# Fitting a nanobody to a helix of ribosome hibernation promoting factor

This site on bacterial ribosome hibernation promoting factor poses a problem of mixed chemistry. Charged and polar side chains line a helix, next to nonpolar ones from that helix, a strand and the N-terminus. A binder has to cover the nonpolar surface while finding partners for any polar groups it takes away from water.

Target: MNLQIQSHDFALTEGLRQHVETRLACALNHGQEVVTRIVVRLADVNGPRGGEDKSCSIEVRIKGAPALVVEDTQSDLYVAVDRASGRIGRTLDRYLARRREAAMPAASQQPSPAEERP

Starting nanobody: QVQLVESGGGSVQAGGSLRLSCVASGDTLGNYIIGWFRQAPGKEREGVAALLPIFESAYYADSVKGRFTVSLDNAKNTVYLQMNSLKPEDTALYYCAAARVGDIPWTGSGKYQYWGQGTQVTVSA

Modelled complex:
Amino acid sequence: MNLQIQSHDFALTEGLRQHVETRLACALNHGQEVVTRIVVRLADVNGPRGGEDKSCSIEVRIKGAPALVVEDTQSDLYVAVDRASGRIGRTLDRYLARRREAAMPAASQQPSPAEERP
Amino acid sequence: QVQLVESGGGSVQAGGSLRLSCVASGDTLGNYIIGWFRQAPGKEREGVAALLPIFESAYYADSVKGRFTVSLDNAKNTVYLQMNSLKPEDTALYYCAAARVGDIPWTGSGKYQYWGQGTQVTVSA
Repeated sequence: MNLQIQSHDFALTEGLRQHVETRLACALNHGQEVVTRIVVRLADVNGPRGGEDKSCSIEVRIKGAPALVVEDTQSDLYVAVDRASGRIGRTLDRYLARRREAAMPAASQQPSPAEERP
Repeated sequence: QVQLVESGGGSVQAGGSLRLSCVASGDTLGNYIIGWFRQAPGKEREGVAALLPIFESAYYADSVKGRFTVSLDNAKNTVYLQMNSLKPEDTALYYCAAARVGDIPWTGSGKYQYWGQGTQVTVSA
């Protein structure tokens, strides 16, 4: 997967870069075969003033499909990264589930044969 | 399950270079974080470098930045640690380790599930 991290109006520290990379690796590991590119956009609008103006936007590009996008805004940029990473992971999970159902319409709609094992 | 075997250790004078190899078998490394750790006599084991193959990201301890480079050869399923400008304080037993990707710091040796046997690096003044 190609990962690009963009920071707006502040310098990307090594610690924040490691945090983003580790969190996204965990969240998106199961999508390695379909995800082609990830763009993370970080912003700190208030800088040292504080407030809920620290945002993390994650765009995940998928072969042959529209991109998945989430955004989270918090007072702490690490928290914004954590929450956005969790949301994009769940969004990817839902996309992959719908894609599997569309690929197997008859099988995905049949009840489990669990009653064959009394 | 992955099995790791290190090689390339040896003795070298200060200022010299060595390249350590860590050959993996049993699984590909794309779902792992791979770390290099070292333990000097009388000291605790410490993280040296790590590779996150999914994003081709590398991390380094401050003491080795600019001197050491970690890399992966996917075709050989092998991780390398290129060590340049070696110093006597780099003398240690070096280990390759792997963990499945998780929400952990790369230096956390207790989170790594698979370990090699270690290869000795000795740097003389």

All structures and outcomes here come from a structure prediction model, and real binding may differ. Numbering runs sequentially along each chain and follows no antibody scheme. Each round mutates the parent sequence, the best nanobody so far.

## CDR1 and CDR2

Round 1. What does G30Q+F55P do?

Prediction: The modelled interface deteriorates sharply, and no reliable pose emerges. In the parent sequence, binder G30 hydrogen-bonds through its backbone to target Q32, and F55 lies against target M1, L3, E21, L24, A25 and I38. Losing that ring from a mostly nonpolar patch is a likely cause, though the mutations are not separated.

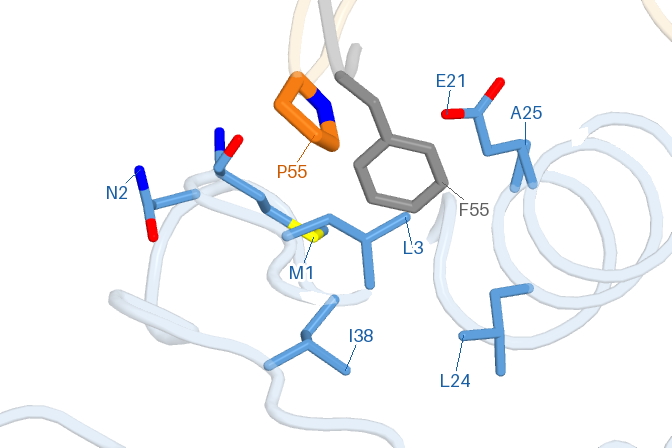
F55P laid onto the earlier pose near target M1, L3, L24 and I38, with the old side chain gray, the new one orange and target residues blue. Dashes in these pictures mark polar contacts in a single prediction; only those that persist from model to model count as bonds in the text.

Round 2. How does A58G fare?

Prediction: The modelled interface improves. Neither alanine nor glycine holds a lasting contact with the target, so contacts offer no explanation. Glycine may let CDR2 settle more comfortably. A58G joins the parent sequence.

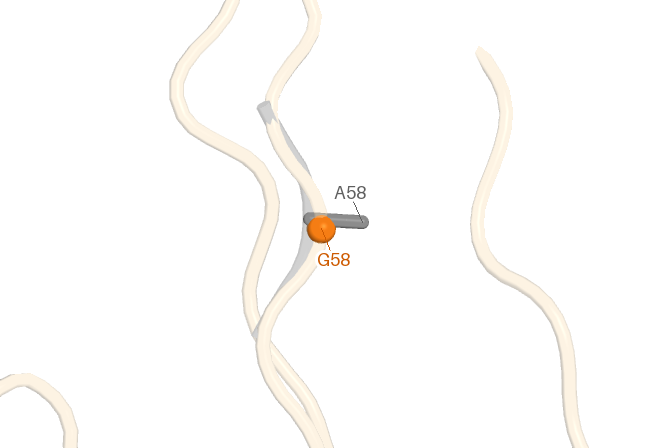
A58G, with no target residue near enough to draw.

Round 3. What follows from G30N?

Prediction: The modelled interface holds about level. Binder G30 now only grazes target Q32, whereas asparagine rests against it and forms a hydrogen bond. Meanwhile binder I54 loses its backbone bond to target M1, which may offset the gain. The mutation is not kept.

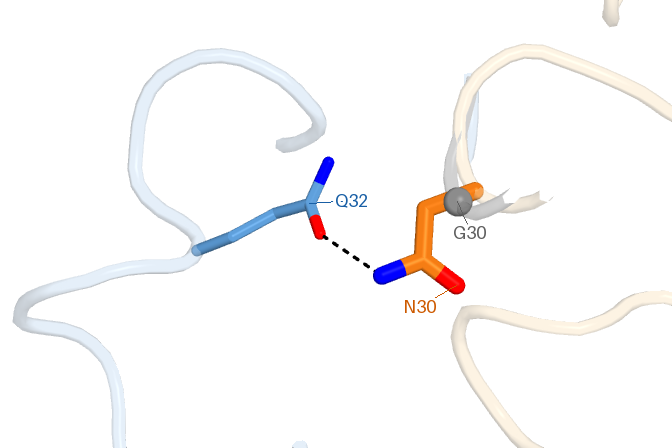
G30N beside target Q32.

## Around target E21

Round 4. What comes of L52M+D103Q?

Prediction: Little changes, and the parent sequence stays. Methionine keeps the leucine's contacts with target E21 and A25 and also reaches T22. Binder D103, which forms a salt bridge with target R23 in the starting design, only brushes it in this parent, so glutamine gives up little by losing touch.

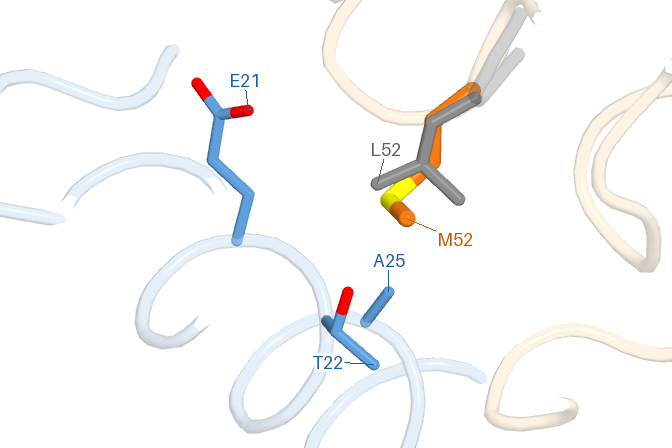
L52M with target E21, T22 and A25.

Round 5. How does the interface respond to Y59K+P105L?

Prediction: It deteriorates greatly in the model. Binder Y59 lies along target Q18 and E21 and hydrogen-bonds to E21. Lysine keeps the Q18 contact and forms a salt bridge with E21, while L105 loses the proline's faint touch on Q18. Either mutation could be responsible, but a new charge pair evidently does not ensure a better design.

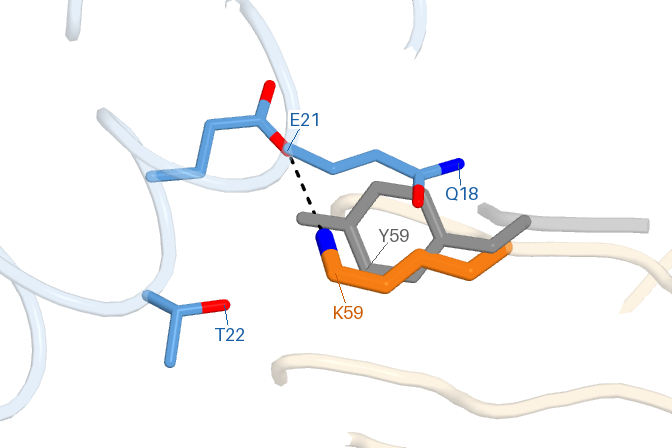
Y59K with target Q18, E21 and T22.

Round 6. What is the effect of I54F+S57T?

Prediction: The modelled interface is much the same. F54 retains the backbone bond to target M1 and the contacts with M1, A25, N29 and Q32, and adds L28. T57 preserves the serine's hydrogen bond to target E21 and also leans on it, while binder V101 reaches target T22. The extra contact brings no clear benefit, and neither mutation is kept.

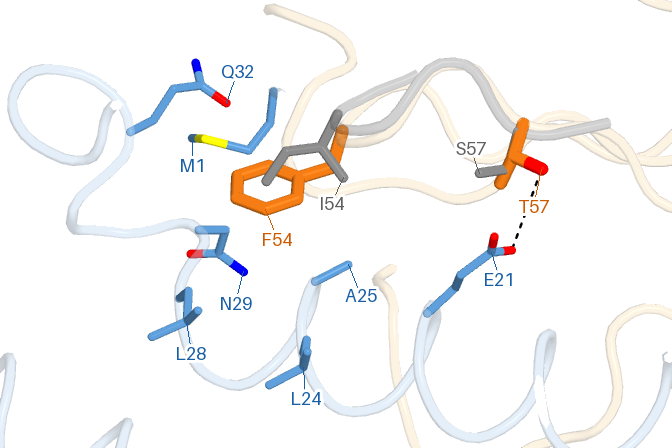
I54F+S57T with target M1, E21, A25, L28, N29 and Q32.

## The far end of the helix and the nonpolar patch

Round 7. What happens with G30H+G102W?

Prediction: The modelled interface deteriorates. H30 gains a hydrogen bond to target Q32. Binder G102 skims target T22 and C26, whereas tryptophan presses against T22, and neighboring V101 loses target A25. The bulky ring may displace CDR3, although its effect is not isolated.

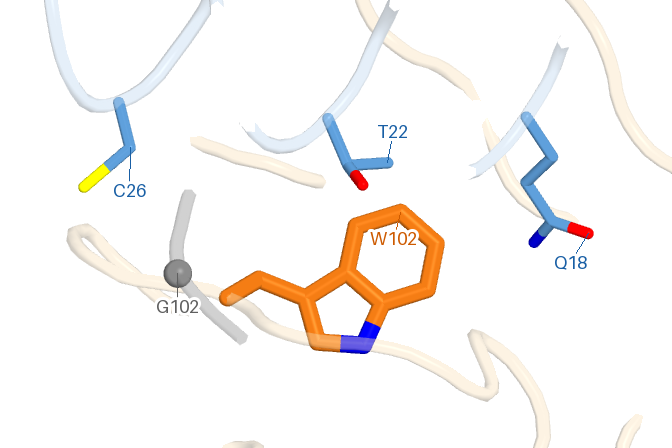
G102W with target Q18, T22 and C26.

Round 8. Where does N31H+W106I lead?

Prediction: This pair also makes the modelled interface deteriorate. Histidine replaces the asparagine's light contact with target N29 and Q32 with a hydrogen bond to N29. Binder W106 rests on target Q18, but isoleucine falls out of contact. Losing the broad indole ring may outweigh the new bond.

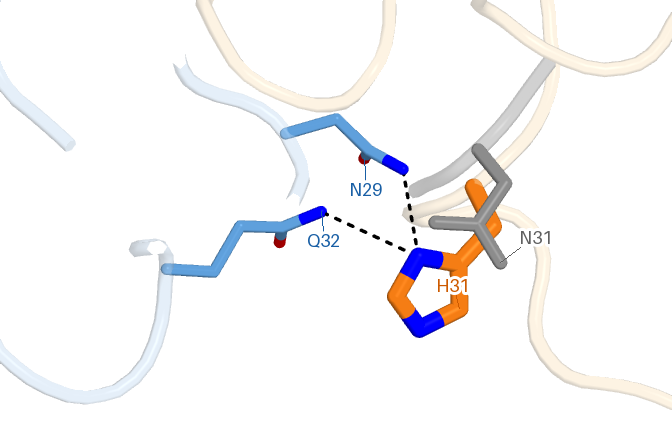
N31H with target N29 and Q32.

Round 9. What does N31P+F55Y do?

Prediction: A large deterioration follows. P31 only grazes target N29. Y55 keeps the phenylalanine's contacts and hydrogen-bonds to the backbone of target A25. Binder V101 gains target T22, but I54 loses its backbone bond to target M1. A hydroxyl may be costly to bury in this patch, or proline may distort CDR1; the pair cannot tell us which.

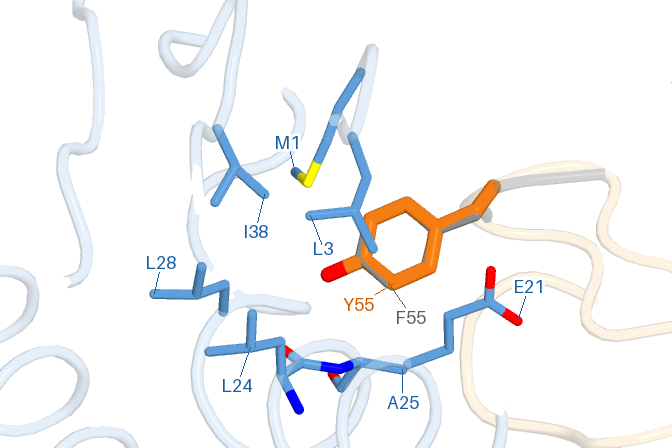
F55Y among target M1, L3, E21, L24, A25 and I38.

## CDR2 along the helix face

Round 10. How does Y59L fare?

Prediction: The modelled interface deteriorates severely. Leucine still touches target Q18 but loses both the packing and the hydrogen bond with E21. Since lysine reaches E21 in round 5 and that variant also fares badly, tyrosine's value plausibly lies in combining a flat ring with a hydroxyl.

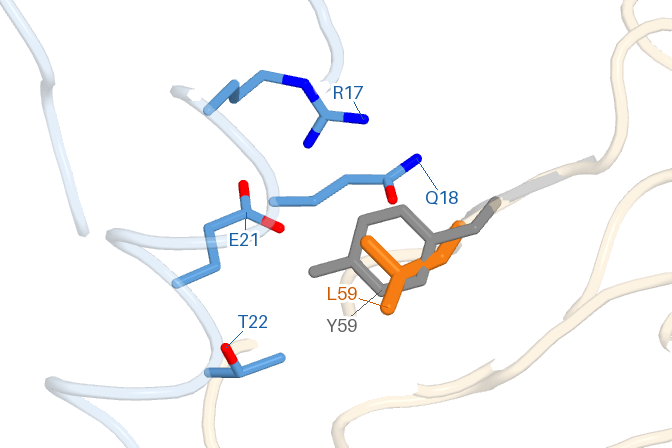
Y59L with target R17, Q18, E21 and T22.

Round 11. What comes of I54L+D103G?

Prediction: No clear change appears, so the parent sequence stands. Leucine covers target M1, A25, N29 and Q32 as isoleucine does, though without the backbone bond to M1. Glycine trades the aspartate's light touch on target R23 for equally light contact with T22 and R23. Neither that bond nor that charge seems essential here.

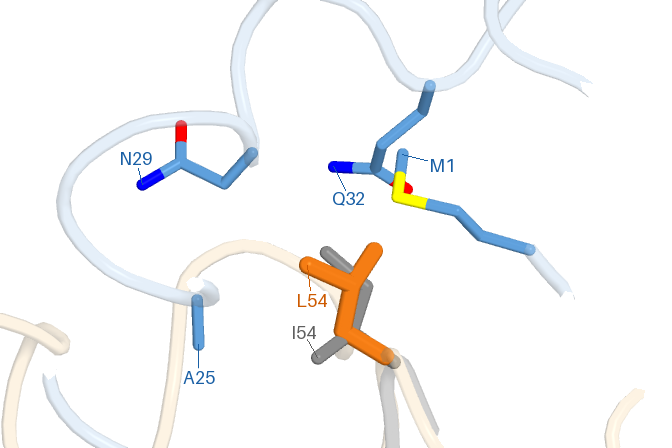
I54L with target M1, A25, N29 and Q32.

Round 12. What is the effect of L52F+G102S?

Prediction: The modelled interface improves. Binder L52 touches target E21 and A25, while F52 spans Q18, E21 and T22. Where G102 only skims the helix, S102 makes backbone hydrogen bonds to target Q18 and T22. Binder S57 gains a bond to target R17, and Y59 gains contact with target E14 and a bond to the Q18 backbone, although binder K65 loses its salt bridge with E14.

The loops appear to sit better against the polar face of the helix, but neither mutation can be credited alone. Both enter the parent sequence.

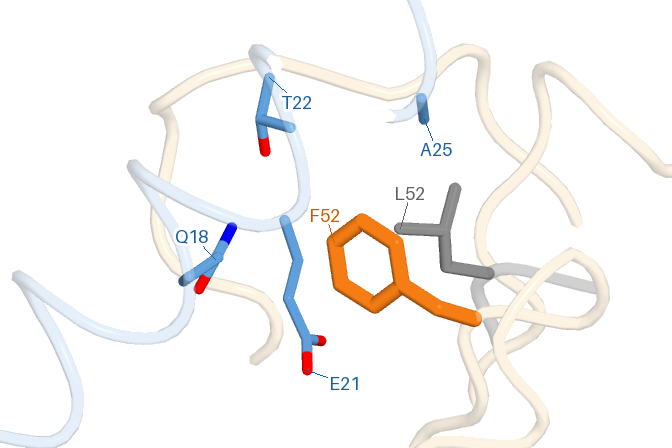
L52F with target Q18, E21, T22 and A25.

Round 13. What follows from I54V+A99G?

Prediction: The modelled interface deteriorates heavily. Valine keeps the backbone bond to target M1 but packs only against Q32, giving up M1, A25 and N29. Position 99 makes no lasting contact either way. Binder N31 also loses its bond and packing with target N29, and S102 its bond to target Q18. Valine may be too short, or glycine may loosen CDR3.

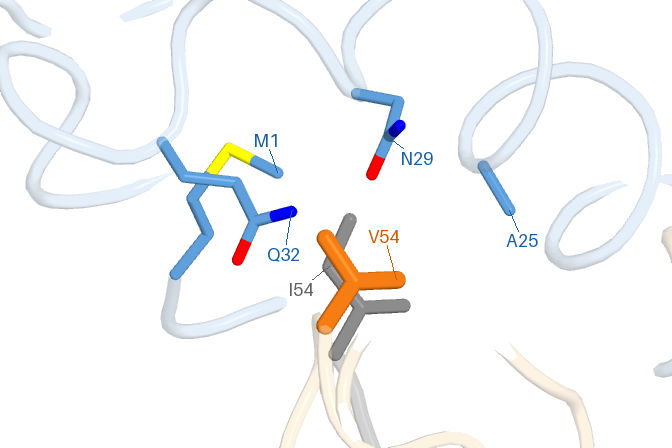
I54V with target M1, A25, N29 and Q32.

Round 14. What happens with P53A?

Prediction: The modelled interface is essentially unchanged. Neither residue engages the target, and the loss of packing between binder N31 and target N29, and between binder F52 and target T22, has little effect. This proline seems dispensable, but the mutation is not kept.

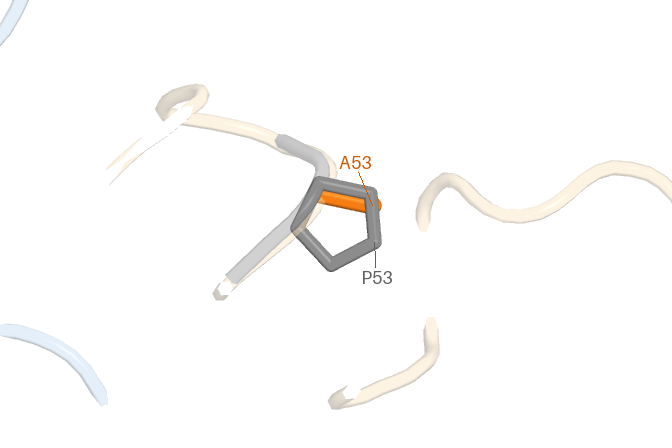
P53A, with no target residue within drawing distance.

## CDR3 and CDR2 around target Q18

Round 15. How does P105L fare alone?

Prediction: The modelled interface deteriorates. Both residues merely brush target Q18, and the losses lie elsewhere: binder S102's bond to Q18, S57's bond to target R17 and N31's packing with target N29. Proline probably helps hold CDR3 in shape, which could also contribute to the result in round 5.

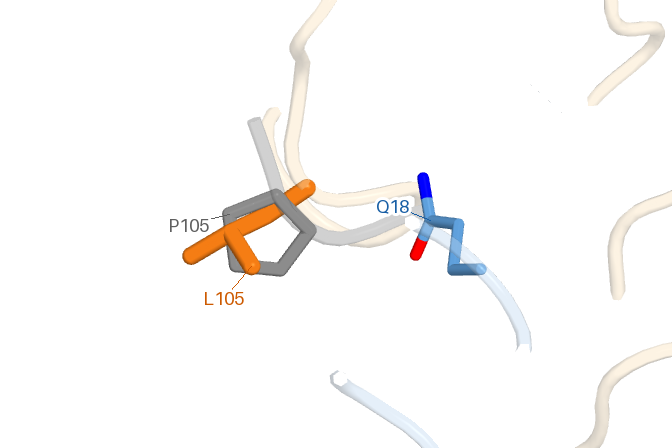
P105L beside target Q18.

Round 16. What does W106Y do?

Prediction: The pose shifts and the modelled interface deteriorates. Binder W106 hydrogen-bonds to target E14 and, through its backbone, to Q18, whereas tyrosine lies against target D82. Binder S57 and G58 lose their bonds to target R17, and N31 its packing with target N29. Gains from binder G30, K65 and V101, to target Q32, E14 and C26 respectively, do not compensate. Tryptophan's size and ring NH may help fix the orientation, consistent with round 8.

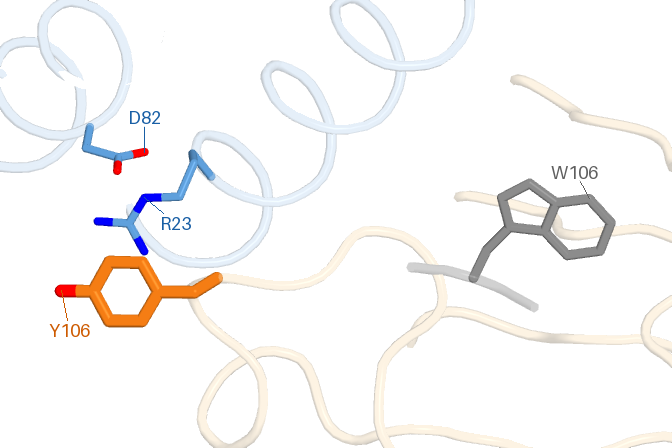
W106Y with target R23 and D82, the old binder laid onto the new pose.

Round 17. What comes of S109P?

Prediction: Deterioration is the result in the model. Position 109 has no lasting target contact before or after, yet binder W106 loses its backbone bond to target Q18, and N31 its packing with target N29. Proline's restricted backbone may bend CDR3 unfavorably.

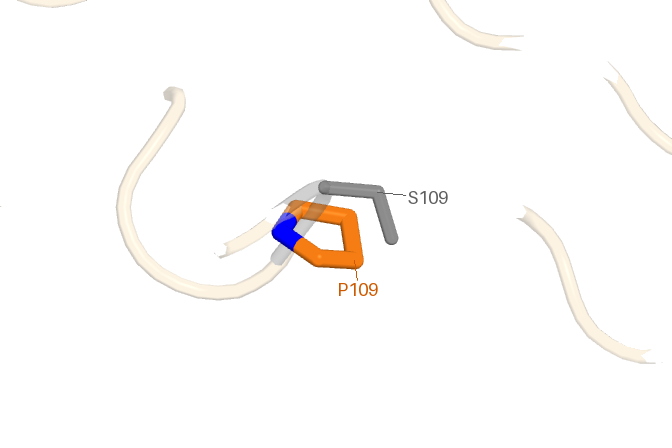
S109P, with no target residue close enough to show.

Round 18. How does the interface respond to F52P?

Prediction: It deteriorates drastically, leaving the model without a dependable pose. Proline removes the ring that covers target Q18, E21 and T22, along with a backbone NH. Leucine and methionine are both tolerated here in earlier parents, so the likely problem is lost bulk, a distorted CDR2, or both.

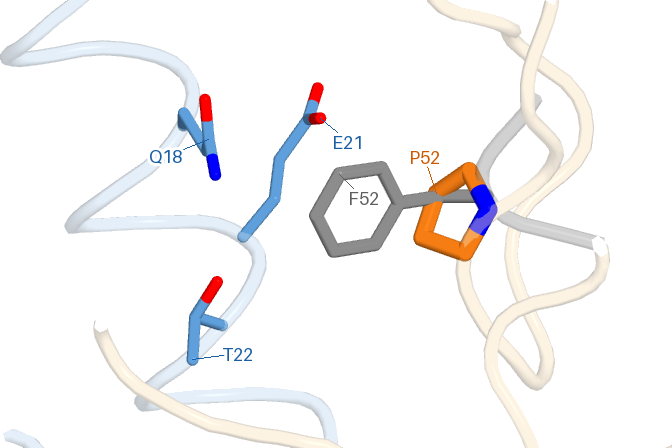
F52P with target Q18, E21 and T22.

## What this target wants

The best design carries L52F+A58G+G102S. Its predicted interface is better than the starting one and is modelled with confidence.

Final nanobody: QVQLVESGGGSVQAGGSLRLSCVASGDTLGNYIIGWFRQAPGKEREGVAALFPIFESGYYADSVKGRFTVSLDNAKNTVYLQMNSLKPEDTALYYCAAARVSDIPWTGSGKYQYWGQGTQVTVSA

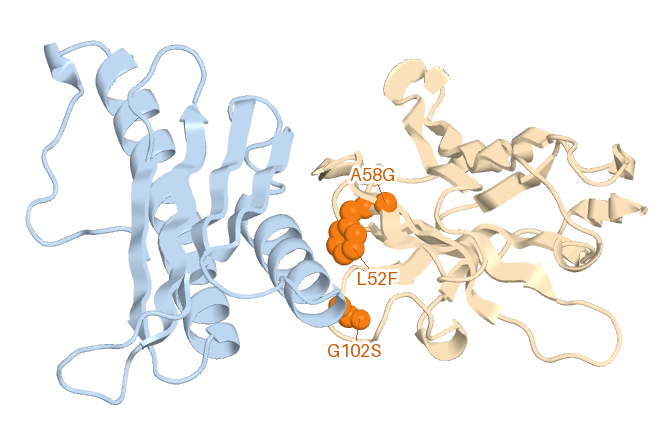
The whole final complex, with the target pale blue, the binder pale orange and side chains that differ from the start as orange spheres.

The predictions favor nonpolar side chains where CDR2 meets the target's nonpolar surface. Binder F55 covers the patch around target M1, L3, L24 and I38, and both variants that replace it fare badly, though each has a second mutation. Binder position 54 accepts isoleucine, leucine or phenylalanine, while valine is doubtful. Position 52 suits a large hydrophobic residue, with phenylalanine in the best design.

Along the polar face of the helix, the predictions favor well-placed hydrogen-bonding groups: binder Y59 against target Q18 and E21, a small hydroxyl side chain at 57 for target E21, and W106 for target E14 and Q18. Small residues suit binder positions 58 and 102, where glycine and serine let the backbone bond to the helix. Binder D103 meets target H19 and R23 in the final model, but earlier variants tolerate its replacement.

The predictions argue against replacing binder Y59 or W106, putting proline at 52 or 109, or swapping P105 for leucine. They also give no reason to chase added hydrogen bonds at the CDR1 rim, since no variant that gains one through a new side chain there improves the modelled interface.